# An antibody interface on the HPr domain-containing protein of Blautia

## The starting interface

The starting design is an antibody Fv whose heavy and light chains are modelled together against one face of an HPr domain-containing protein from Blautia.

Target sequence: MKKQTITISDLEKSCKHPFSELVGTACRFQSKILLSCGETQINAKSIMGVMAFNLSPGTSIDIIAEGPDEDMAVKAIEAFLLCR

Starting design: VH: EVQLVESGAEVKKPGASVKVSCKASGYTVTRAFFHWVRQAPGQRLEWMGWINFYNGNTKYSQKFQDRVTITRDTSASTAYMELSSLRSEDTAIYYCARGADPIDYGEDYSLPFYMYYWGQGTLVTVSS VL: QSALTQPASVSGSPGQSITISCTGTSSDVEGYIGVSWFQQHPGKAPKLMLYDVSKRPSGVSSRFSGSKSGNTASLTISGLQAEDEADYYCSSVTYSRTWVFGGGTKLTVL

The predicted pose of the binder on its target:
């Protein structure tokens, strides 16, 4: 299991469809990927979960990945959420 | 049992504003989204906007974004919708709706975002 | 035009099955995200019958089922009953996290 805490950048300034692109990024990995903020936790591979999640700029969230490619998964999701 | 109780009917003149309240009772969900939806007589449902009850963030329909403001009071479990610069075509029933808690944390974490529970509606009449 | 297109009306006889379609007609809803169906009897608030295409809220009869193929979602009511006579609305989430409704379908039970 790999966990990383990050502060979300302004995704709507960097990407036209940030929610669907986040899901697309997560779906490239075999690992289970969760996003967590407070008591809310969602599957990063679920479009409705991502739509319901708090992706506002400046929000502190945890990226949690578990699986054979968990290190790469966390790095890719982190890069996306930081607009890198 | 979740119930949404909306404020009473309103009669307004053109150019005025109206503020409708929606109080959630039963078990309380502070993480749900509250939605406002209107329906003019004989017309279709129109989504107006939502508020994320936890953080106060809002999203509005492009049609209403210049005239609608949605707010909440977490201590009162109440959402509010204010519509300004009223016109006769704003005569409608204004519904609130809110999401549900996940039934099982392994099943559906998106339930808070759906229009799951509905109020009975508030009639707003705009006439000169 | 609505971004979600529904037939204006459908009809069926008691005991039959009927299907109401909902088709996305704009790029904002082309992927059909979070499709929901609402039943509304005259003078009453809408009631959620299905969410996320095919999931039923607690207390909704299994006679109501949902499906999606391409950009078209469908509500199917089996074993049609007189009380099913109502208006039915579909809804979907846009890529901008806004919601849209279809124009509604009046179901008549003959």
């Amino acid at each position: 299991m790999k966990k990383q805490t990050i502060t979300i950048s302004d995704l709507e300034k960097s990407c036209k469809h940030p929610f669907s692109e986040l899901v697309g990024t997560a779906c490239r990995f075999q690992s289970k990927i969760l996003l967590s903020c407070g008591e809310t936790q969602i599957n990063a591979k679920s479009i409705m979960g991502v739509m319901a999640f708090n992706l506002s700029p400046g929000t502190s969230i945890d990226i949690i990945a578990e699986g054979p490619d968990e290190d790469m998964a966390v790095k890719a999701i982190e890069a996306f959420l930081l607009c890198r | 049992e979740v119930q949404l109780v909306e404020s009473g009917a309103e009669v307004k003149k053109p150019g005025a504003s109206v503020k409708v309240s929606c109080k959630a009772s039963g078990y309380t969900v502070t993480r749900a989204f509250f939605h406002w939806v209107r329906q003019a007589p004989g017309q279709r449902l129109e989504w107006m906007g939502w508020i994320n009850f936890y953080n106060g963030n809002t999203k509005y329909s492009q049609k209403f974004q210049d005239r609608v403001t949605i707010t909440r009071d977490t201590s009162a479990s109440t959402a509010y919708m204010e519509l300004s610069s009223l016109r006769s075509e704003d005569t409608a029933i204004y519904y609130c709706a809110r999401g549900a808690d996940p039934i099982d944390y392994g099943e559906d974490y998106s339930l808070p975002f759906y229009m799951y529970y509905w109020g009975q509606g508030t009639l707003v009449t705009v006439s000169s | 035009q609505s971004a979600l297109t529904q037939p204006a009306s459908v009809s069926g006889s008691p005991g039959q099955s009927i299907t109401i379609s909902c088709t996305g007609t704009s790029s904002d809803v082309e992927g059909y995200i979070g499709v929901s169906w609402f039943q509304q009897h005259p003078g009453k608030a809408p009631k959620l019958m299905l969410y996320d295409v095919s999931k039923r809220p607690s207390g909704v009869s299994s006679r109501f089922s949902g499906s999606k193929s391409g950009n078209t979602a469908s509500l199917t009511i089996s074993g049609l009953q007189a009380e099913d006579e109502a208006d039915y609305y579909c809804s979907s989430v846009t890529y901008s996290r806004t919601w849209v409704f279809g124009g509604g379908t009046k179901l008549t039970v003959l």

Binder residues carry the prefix H: or L:, and unprefixed residues belong to the target. Numbering is sequential along each chain rather than by an antibody scheme. All structures and statements about binding come from prediction, not measurement.

The Fv sits over a helical patch formed by Ile47, Met48, Met51 and Ala52. H:Ser110, H:Phe113, H:Tyr114, L:Ile33, L:Val93 and L:Trp99 surround Met48, while H:Phe33 rests on Ala52 and L:Arg97 reaches Phe19 and Met51. Farther out, H:Tyr109 lies along Gln41 and Ile42, and L:Tyr95 against His17 and Ser20. H:Arg31 forms a salt bridge with Glu39, and H:Asn55 and H:Asn57 hydrogen-bond to Asn54 and Ser56, respectively. Each mutant is built from, and compared with, the best design so far, called the working design.

## CDR-H3 and the light-chain loops

Here H:Y109T, H:Y114L and L:G34L are examined together. Predicted binding is greatly diminished. The mutant has no reliable pose, so its new contacts cannot be read. It gives up the rings lying on Gln41 and Ile42 and on Met48, and adds bulk where L:Gly34 only grazes Met48. Lost packing and crowding are both plausible causes.

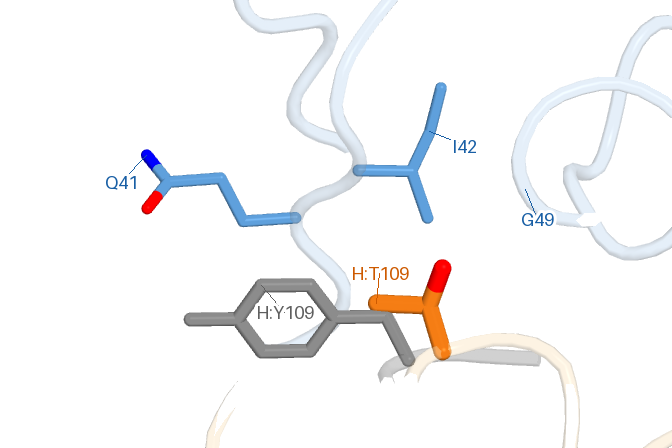
H:Y109T is overlaid on the working design's pose near Gln41, Ile42 and Gly49, with the old side chain gray, the new one orange and target residues blue. Throughout, dashed lines are the polar contacts of just the one model drawn; the text counts only contacts that most of the models share.

The interaction made by the H:F33W, H:Y109L and L:V93E mutant is predicted to lose much of the working design's strength. Again the placement is uncertain. Tryptophan enlarges the ring on Ala52, leucine shortens the side chain on the strand, and glutamate replaces a valine packed against Met48 and Met51. Burying a charge between methionines is likely to be costly, although it is not tested alone.

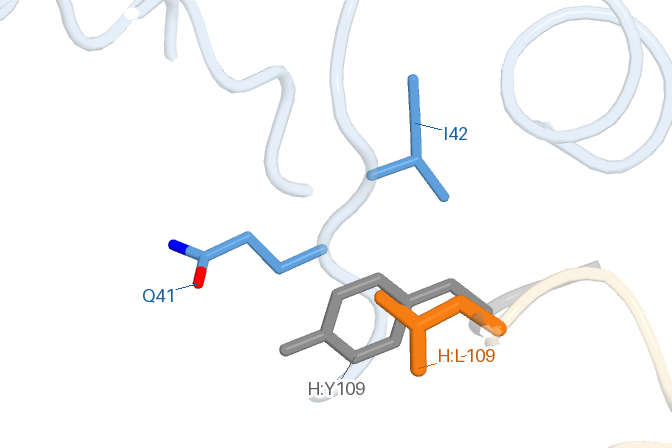
H:Y109L is superimposed on the earlier pose beside Gln41 and Ile42.

After H:G106D, L:V93I and L:R97G, the computed affinity is far lower, and no dependable binding mode emerges. H:Gly106 has no lasting target contact, and isoleucine is a modest enlargement of L:Val93. Glycine at L:97 is chemically more drastic, removing a side chain that packs on Phe19 and Met51 at a position that also hydrogen-bonds to the Met51 backbone.

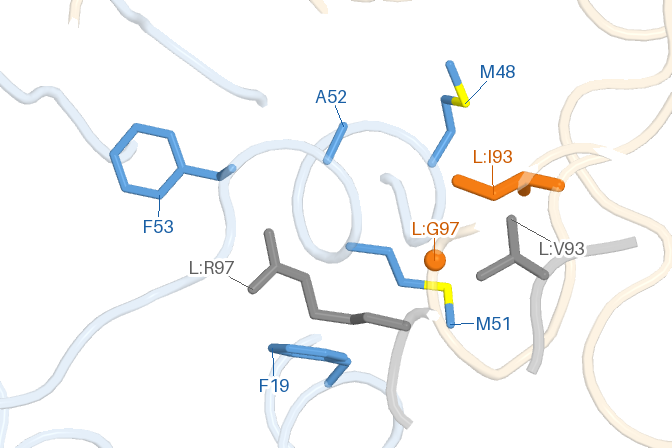
L:R97G and L:V93I are shown with Phe19, Met48, Met51 and Ala52.

Predicted affinity following L:D52N, L:Y95F and L:R97K decreases sharply. The substitutions are conservative, yet the complex cannot be modelled with confidence. L:Asp52 only brushes Met48, and phenylalanine retains the ring that meets His17 and Ser20. Lysine keeps the charge of L:Arg97 but lacks its flat guanidinium group, suggesting that charge alone may not suffice there.

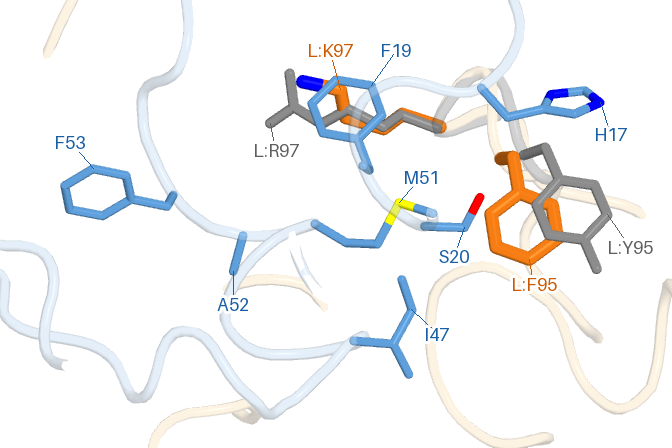
L:R97K and L:Y95F are laid onto the earlier pose near His17, Phe19, Ser20 and Met51.

In silico, H:Y109S, H:F113P and L:Y95E should lower affinity considerably. This mutant, also without a trustworthy pose, removes three aromatic side chains. H:Phe113 spans Met48, Met51 and Ala52, and proline would both give up that coverage and constrain the CDR-H3 backbone. Its effect cannot be separated from those of the two peripheral substitutions.

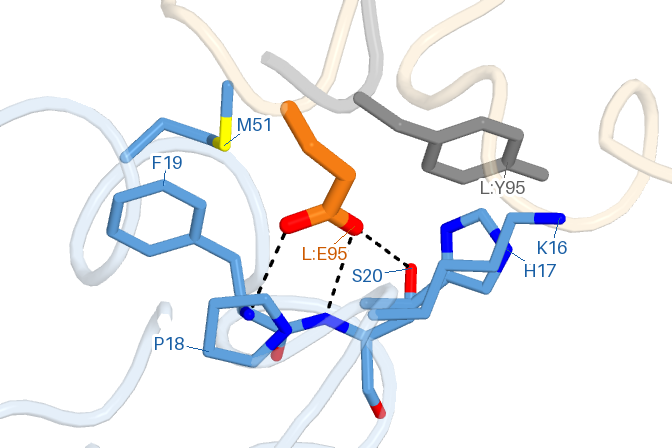
L:Y95E appears among Lys16, His17, Phe19 and Ser20.

Here H:Y109P, H:S110V and L:Y95R are combined. Modelled binding is strongly diminished, and the pose is unresolved. Proline next to a branched valine could distort the loop where H:Ser110 fits against Met48. Arginine also brings positive charge to the neighbourhood of Lys16 and His17.

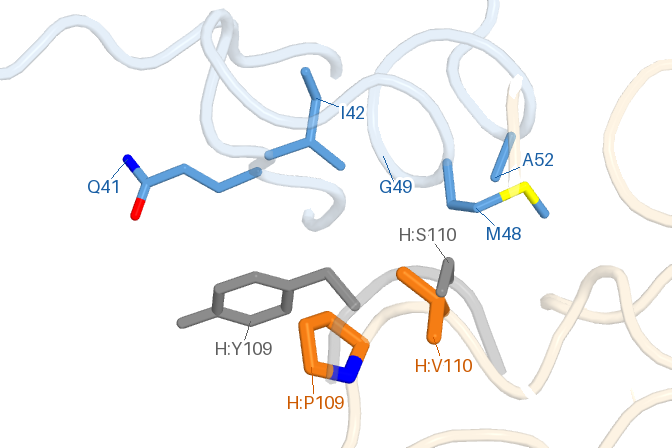
H:Y109P and H:S110V are overlaid on the earlier pose beside Gln41, Ile42, Met48 and Gly49.

## The helix around Met51 and the adjoining loop

The interaction made by the H:N55I, H:K59T and L:R97E mutant is expected to be much weaker. No credible pose is obtained. Isoleucine cannot reproduce the side-chain hydrogen bonding of H:Asn55 toward Asn54, and threonine removes a positive charge that just reaches Glu12. Glutamate reverses the charge at L:97 and cannot donate a side-chain hydrogen bond to a backbone carbonyl.

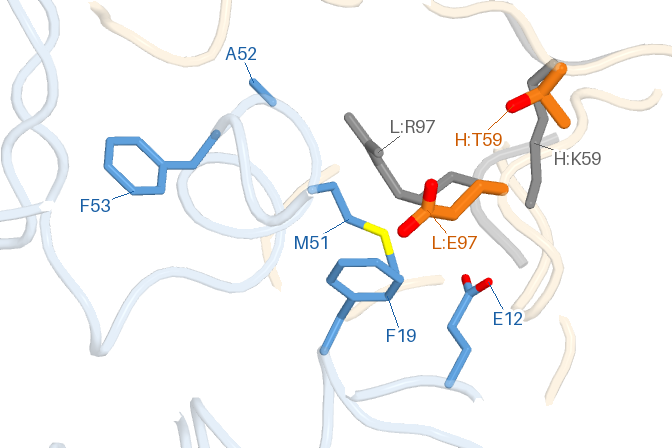
L:R97E and H:K59T are placed on the earlier pose with Glu12, Phe19 and Met51.

After H:S110G, the predicted affinity is higher. Serine packs on Met48, whereas glycine makes light contact with Met48, Gly49 and Ala52. Removing the side chain may let the loop settle along the helix, a reading consistent with the loss in the mutant carrying valine here. This substitution is carried into the working design.

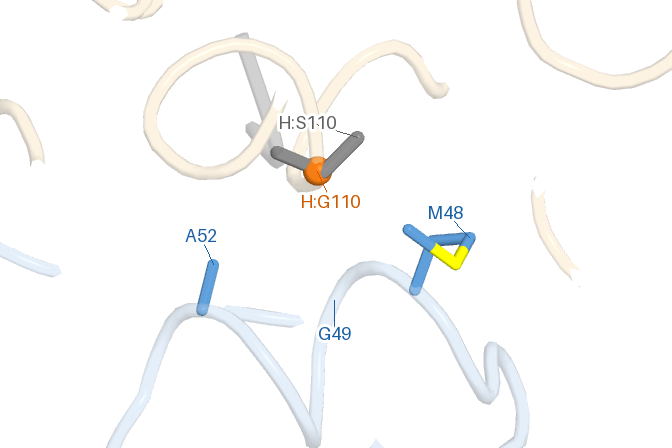
H:S110G is shown against Met48, Gly49 and Ala52.

Computed affinity following H:F33V, H:N52D and L:V93T decreases steeply. With no firm pose, only the former contacts can guide interpretation. Valine removes the ring on Ala52, aspartate introduces charge where H:Asn52 skims Asn54, and threonine puts a hydroxyl where L:Val93 packs on Met48. The nonpolar patch probably ends up less well matched.

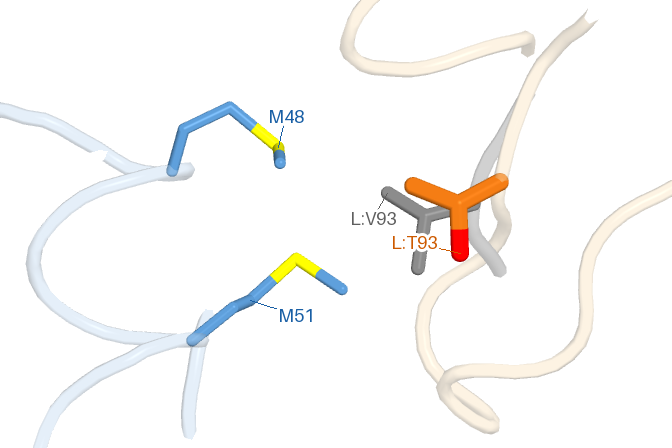
L:V93T is shown beside Met48 and Met51.

In silico, H:R31Q, H:Y114I and L:R97F should lower affinity substantially. The mutant cannot be placed reliably. In the current working design, H:Arg31 hydrogen-bonds to Thr40, H:Tyr114 packs on Met48, and L:Arg97 bonds to Asn54 as well as the Met51 backbone. Phenylalanine might pack on Phe19, but its ring can supply neither bond.

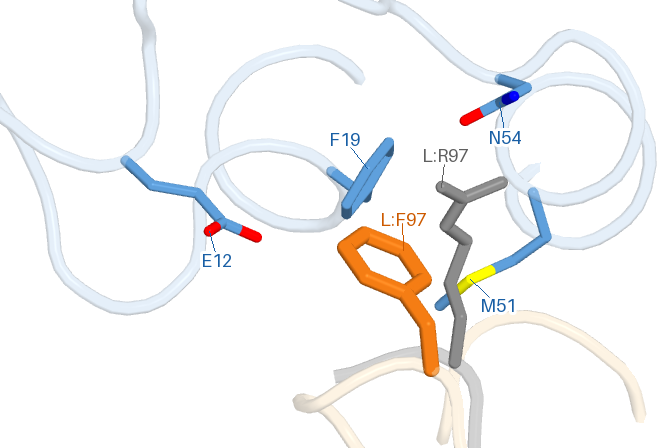
L:R97F is superimposed on the earlier pose among Glu12, Phe19, Met51 and Asn54.

Here the same positions receive H:R31Q, H:Y114K and L:R97W. Predicted binding is again greatly diminished, with no convincing pose. Lysine brings charge to Met48, and the rigid indole is unlikely to reproduce the reach of arginine. Every mutant replacing L:Arg97 fares badly, which suggests that it matters, although none changes it alone.

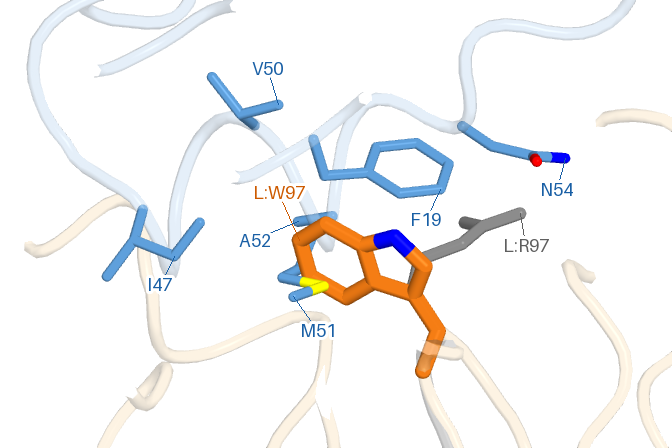
L:R97W is laid onto the earlier pose near Phe19, Ile47, Met51 and Asn54.

## The rim and the flank of Met48

The interaction made by the H:F33Y, L:I33P and L:Y95R mutant is predicted to weaken markedly. Its geometry remains uncertain. Tyrosine adds a hydroxyl to the ring on Ala52, proline replaces the isoleucine packed on Ile47, and arginine again displaces the ring on His17 and Ser20. Any of these could contribute.

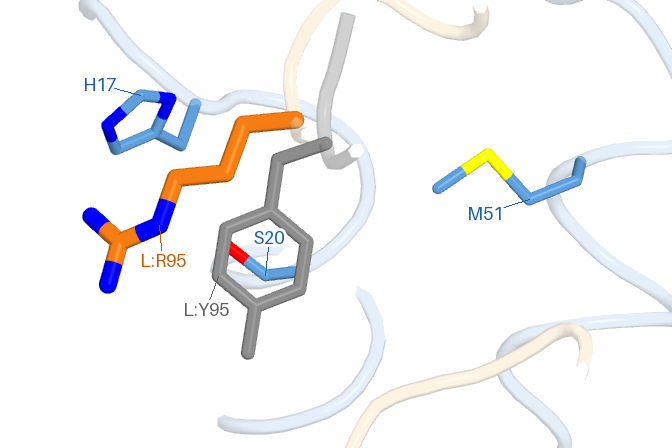
L:Y95R is overlaid on the earlier pose with His17, Ser20 and Met51.

After H:N52R, H:Y54Q and H:Y109N, the modelled affinity is higher. Where H:Asn52 scarcely meets Asn54, arginine packs against it and hydrogen-bonds to the backbone of Ala52 and Phe53. Neither residue at H:54 makes steady contact, and H:Asn109 trades the packing on Gln41 and Ile42 for a glancing contact with Met48. The arginine bonds are a plausible, though not isolated, source of the gain. Tyrosine at H:109 is evidently dispensable in this setting, so its removal need not explain the earlier losses. All three substitutions are retained.

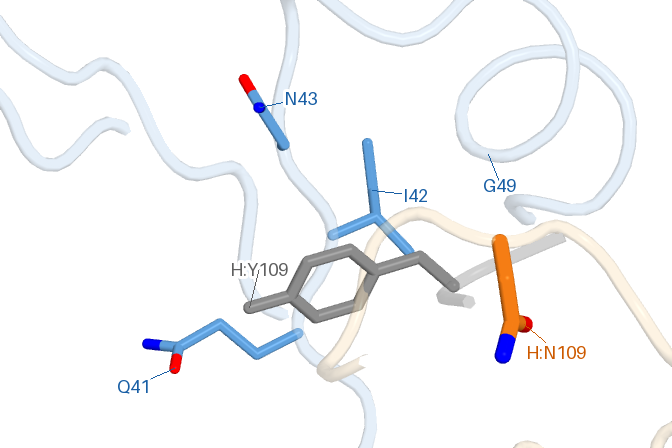
H:Y109N is shown with Gln41, Ile42, Asn43 and Gly49.

Predicted affinity following L:Y32F, L:Y95L and L:S96I increases. L:32 has no steady target contact before or after. Leucine keeps the packing on His17 but loses Ser20, while L:Ile96 gains a faint contact with Lys16 and His17. These small shifts do not clearly explain the gain, but they show that L:95 need not be aromatic. All three join the working design.

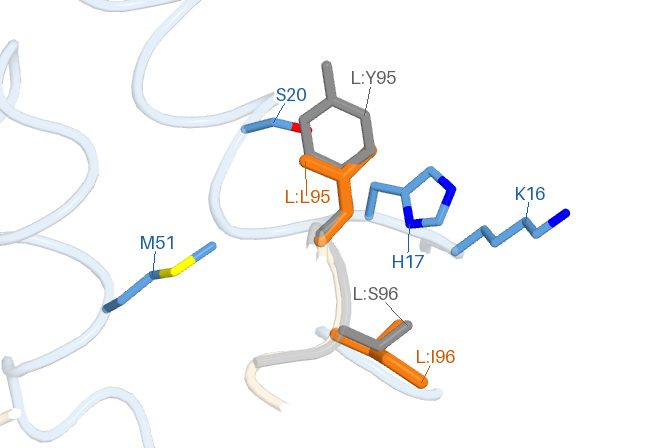
L:Y95L and L:S96I are shown near Lys16, His17, Ser20 and Met51.

In silico, H:Y114R should lower affinity. Arginine still packs on Met48, so the loss is not simply a missing contact. An aromatic face probably suits methionine better than a flexible, charged chain, in keeping with the losses in mutants carrying leucine, isoleucine or lysine here. The working design keeps H:Tyr114.

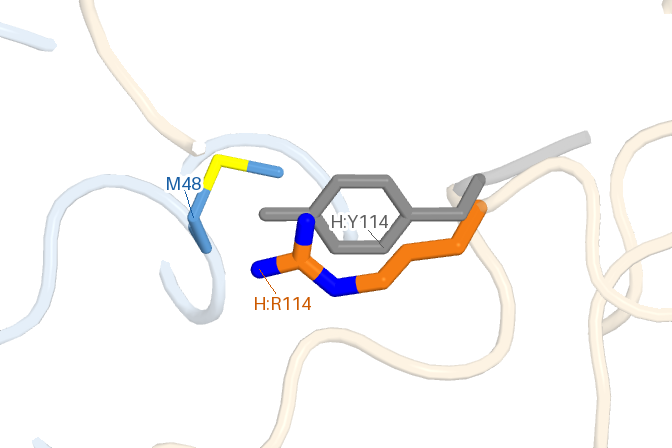
H:Y114R is shown against Met48.

## The assembled interface

The best design overall carries H:N52R, H:Y54Q, H:Y109N, H:S110G, L:Y32F, L:Y95L and L:S96I.

Final design: VH: EVQLVESGAEVKKPGASVKVSCKASGYTVTRAFFHWVRQAPGQRLEWMGWIRFQNGNTKYSQKFQDRVTITRDTSASTAYMELSSLRSEDTAIYYCARGADPIDYGEDNGLPFYMYYWGQGTLVTVSS VL: QSALTQPASVSGSPGQSITISCTGTSSDVEGFIGVSWFQQHPGKAPKLMLYDVSKRPSGVSSRFSGSKSGNTASLTISGLQAEDEADYYCSSVTLIRTWVFGGGTKLTVL

It is predicted to bind far better than the starting design, and its interface is modelled with confidence. In this complex, H:Arg52 bonds to the Ala52 backbone and packs on Asn54, H:Asn109 rests on Ile42, and H:Arg31 lies against Thr40.

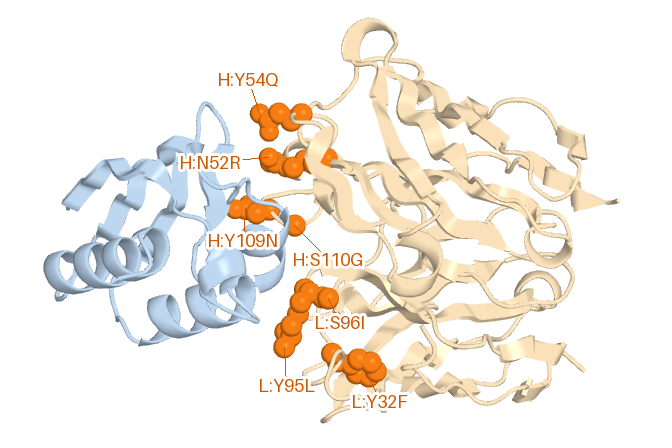
The final complex is shown with the target pale blue, the binder pale orange and side chains differing from the start as orange spheres.

The predictions favor a nonpolar, largely aromatic enclosure for Ile47, Met48, Met51 and Ala52, supplied by H:Phe33, H:Phe113, H:Tyr114, L:Ile33, L:Val93 and L:Trp99, with glycine at H:110 leaving room for the helix. Around it, they favor arginines at L:97 and H:52 that reach the backbone of Met51 and Ala52, and asparagines at H:55 and H:57 that bond to Asn54 and Ser56. The rim accepts smaller side chains, with asparagine at H:109 and leucine at L:95.

The predictions disfavor charge beside Met48, most directly at H:114. They also argue against bulk at H:110, proline in the contacting loops, and replacement of L:Arg97, H:Phe33 or L:Val93, although these cautions rest on combined substitutions and are less certain.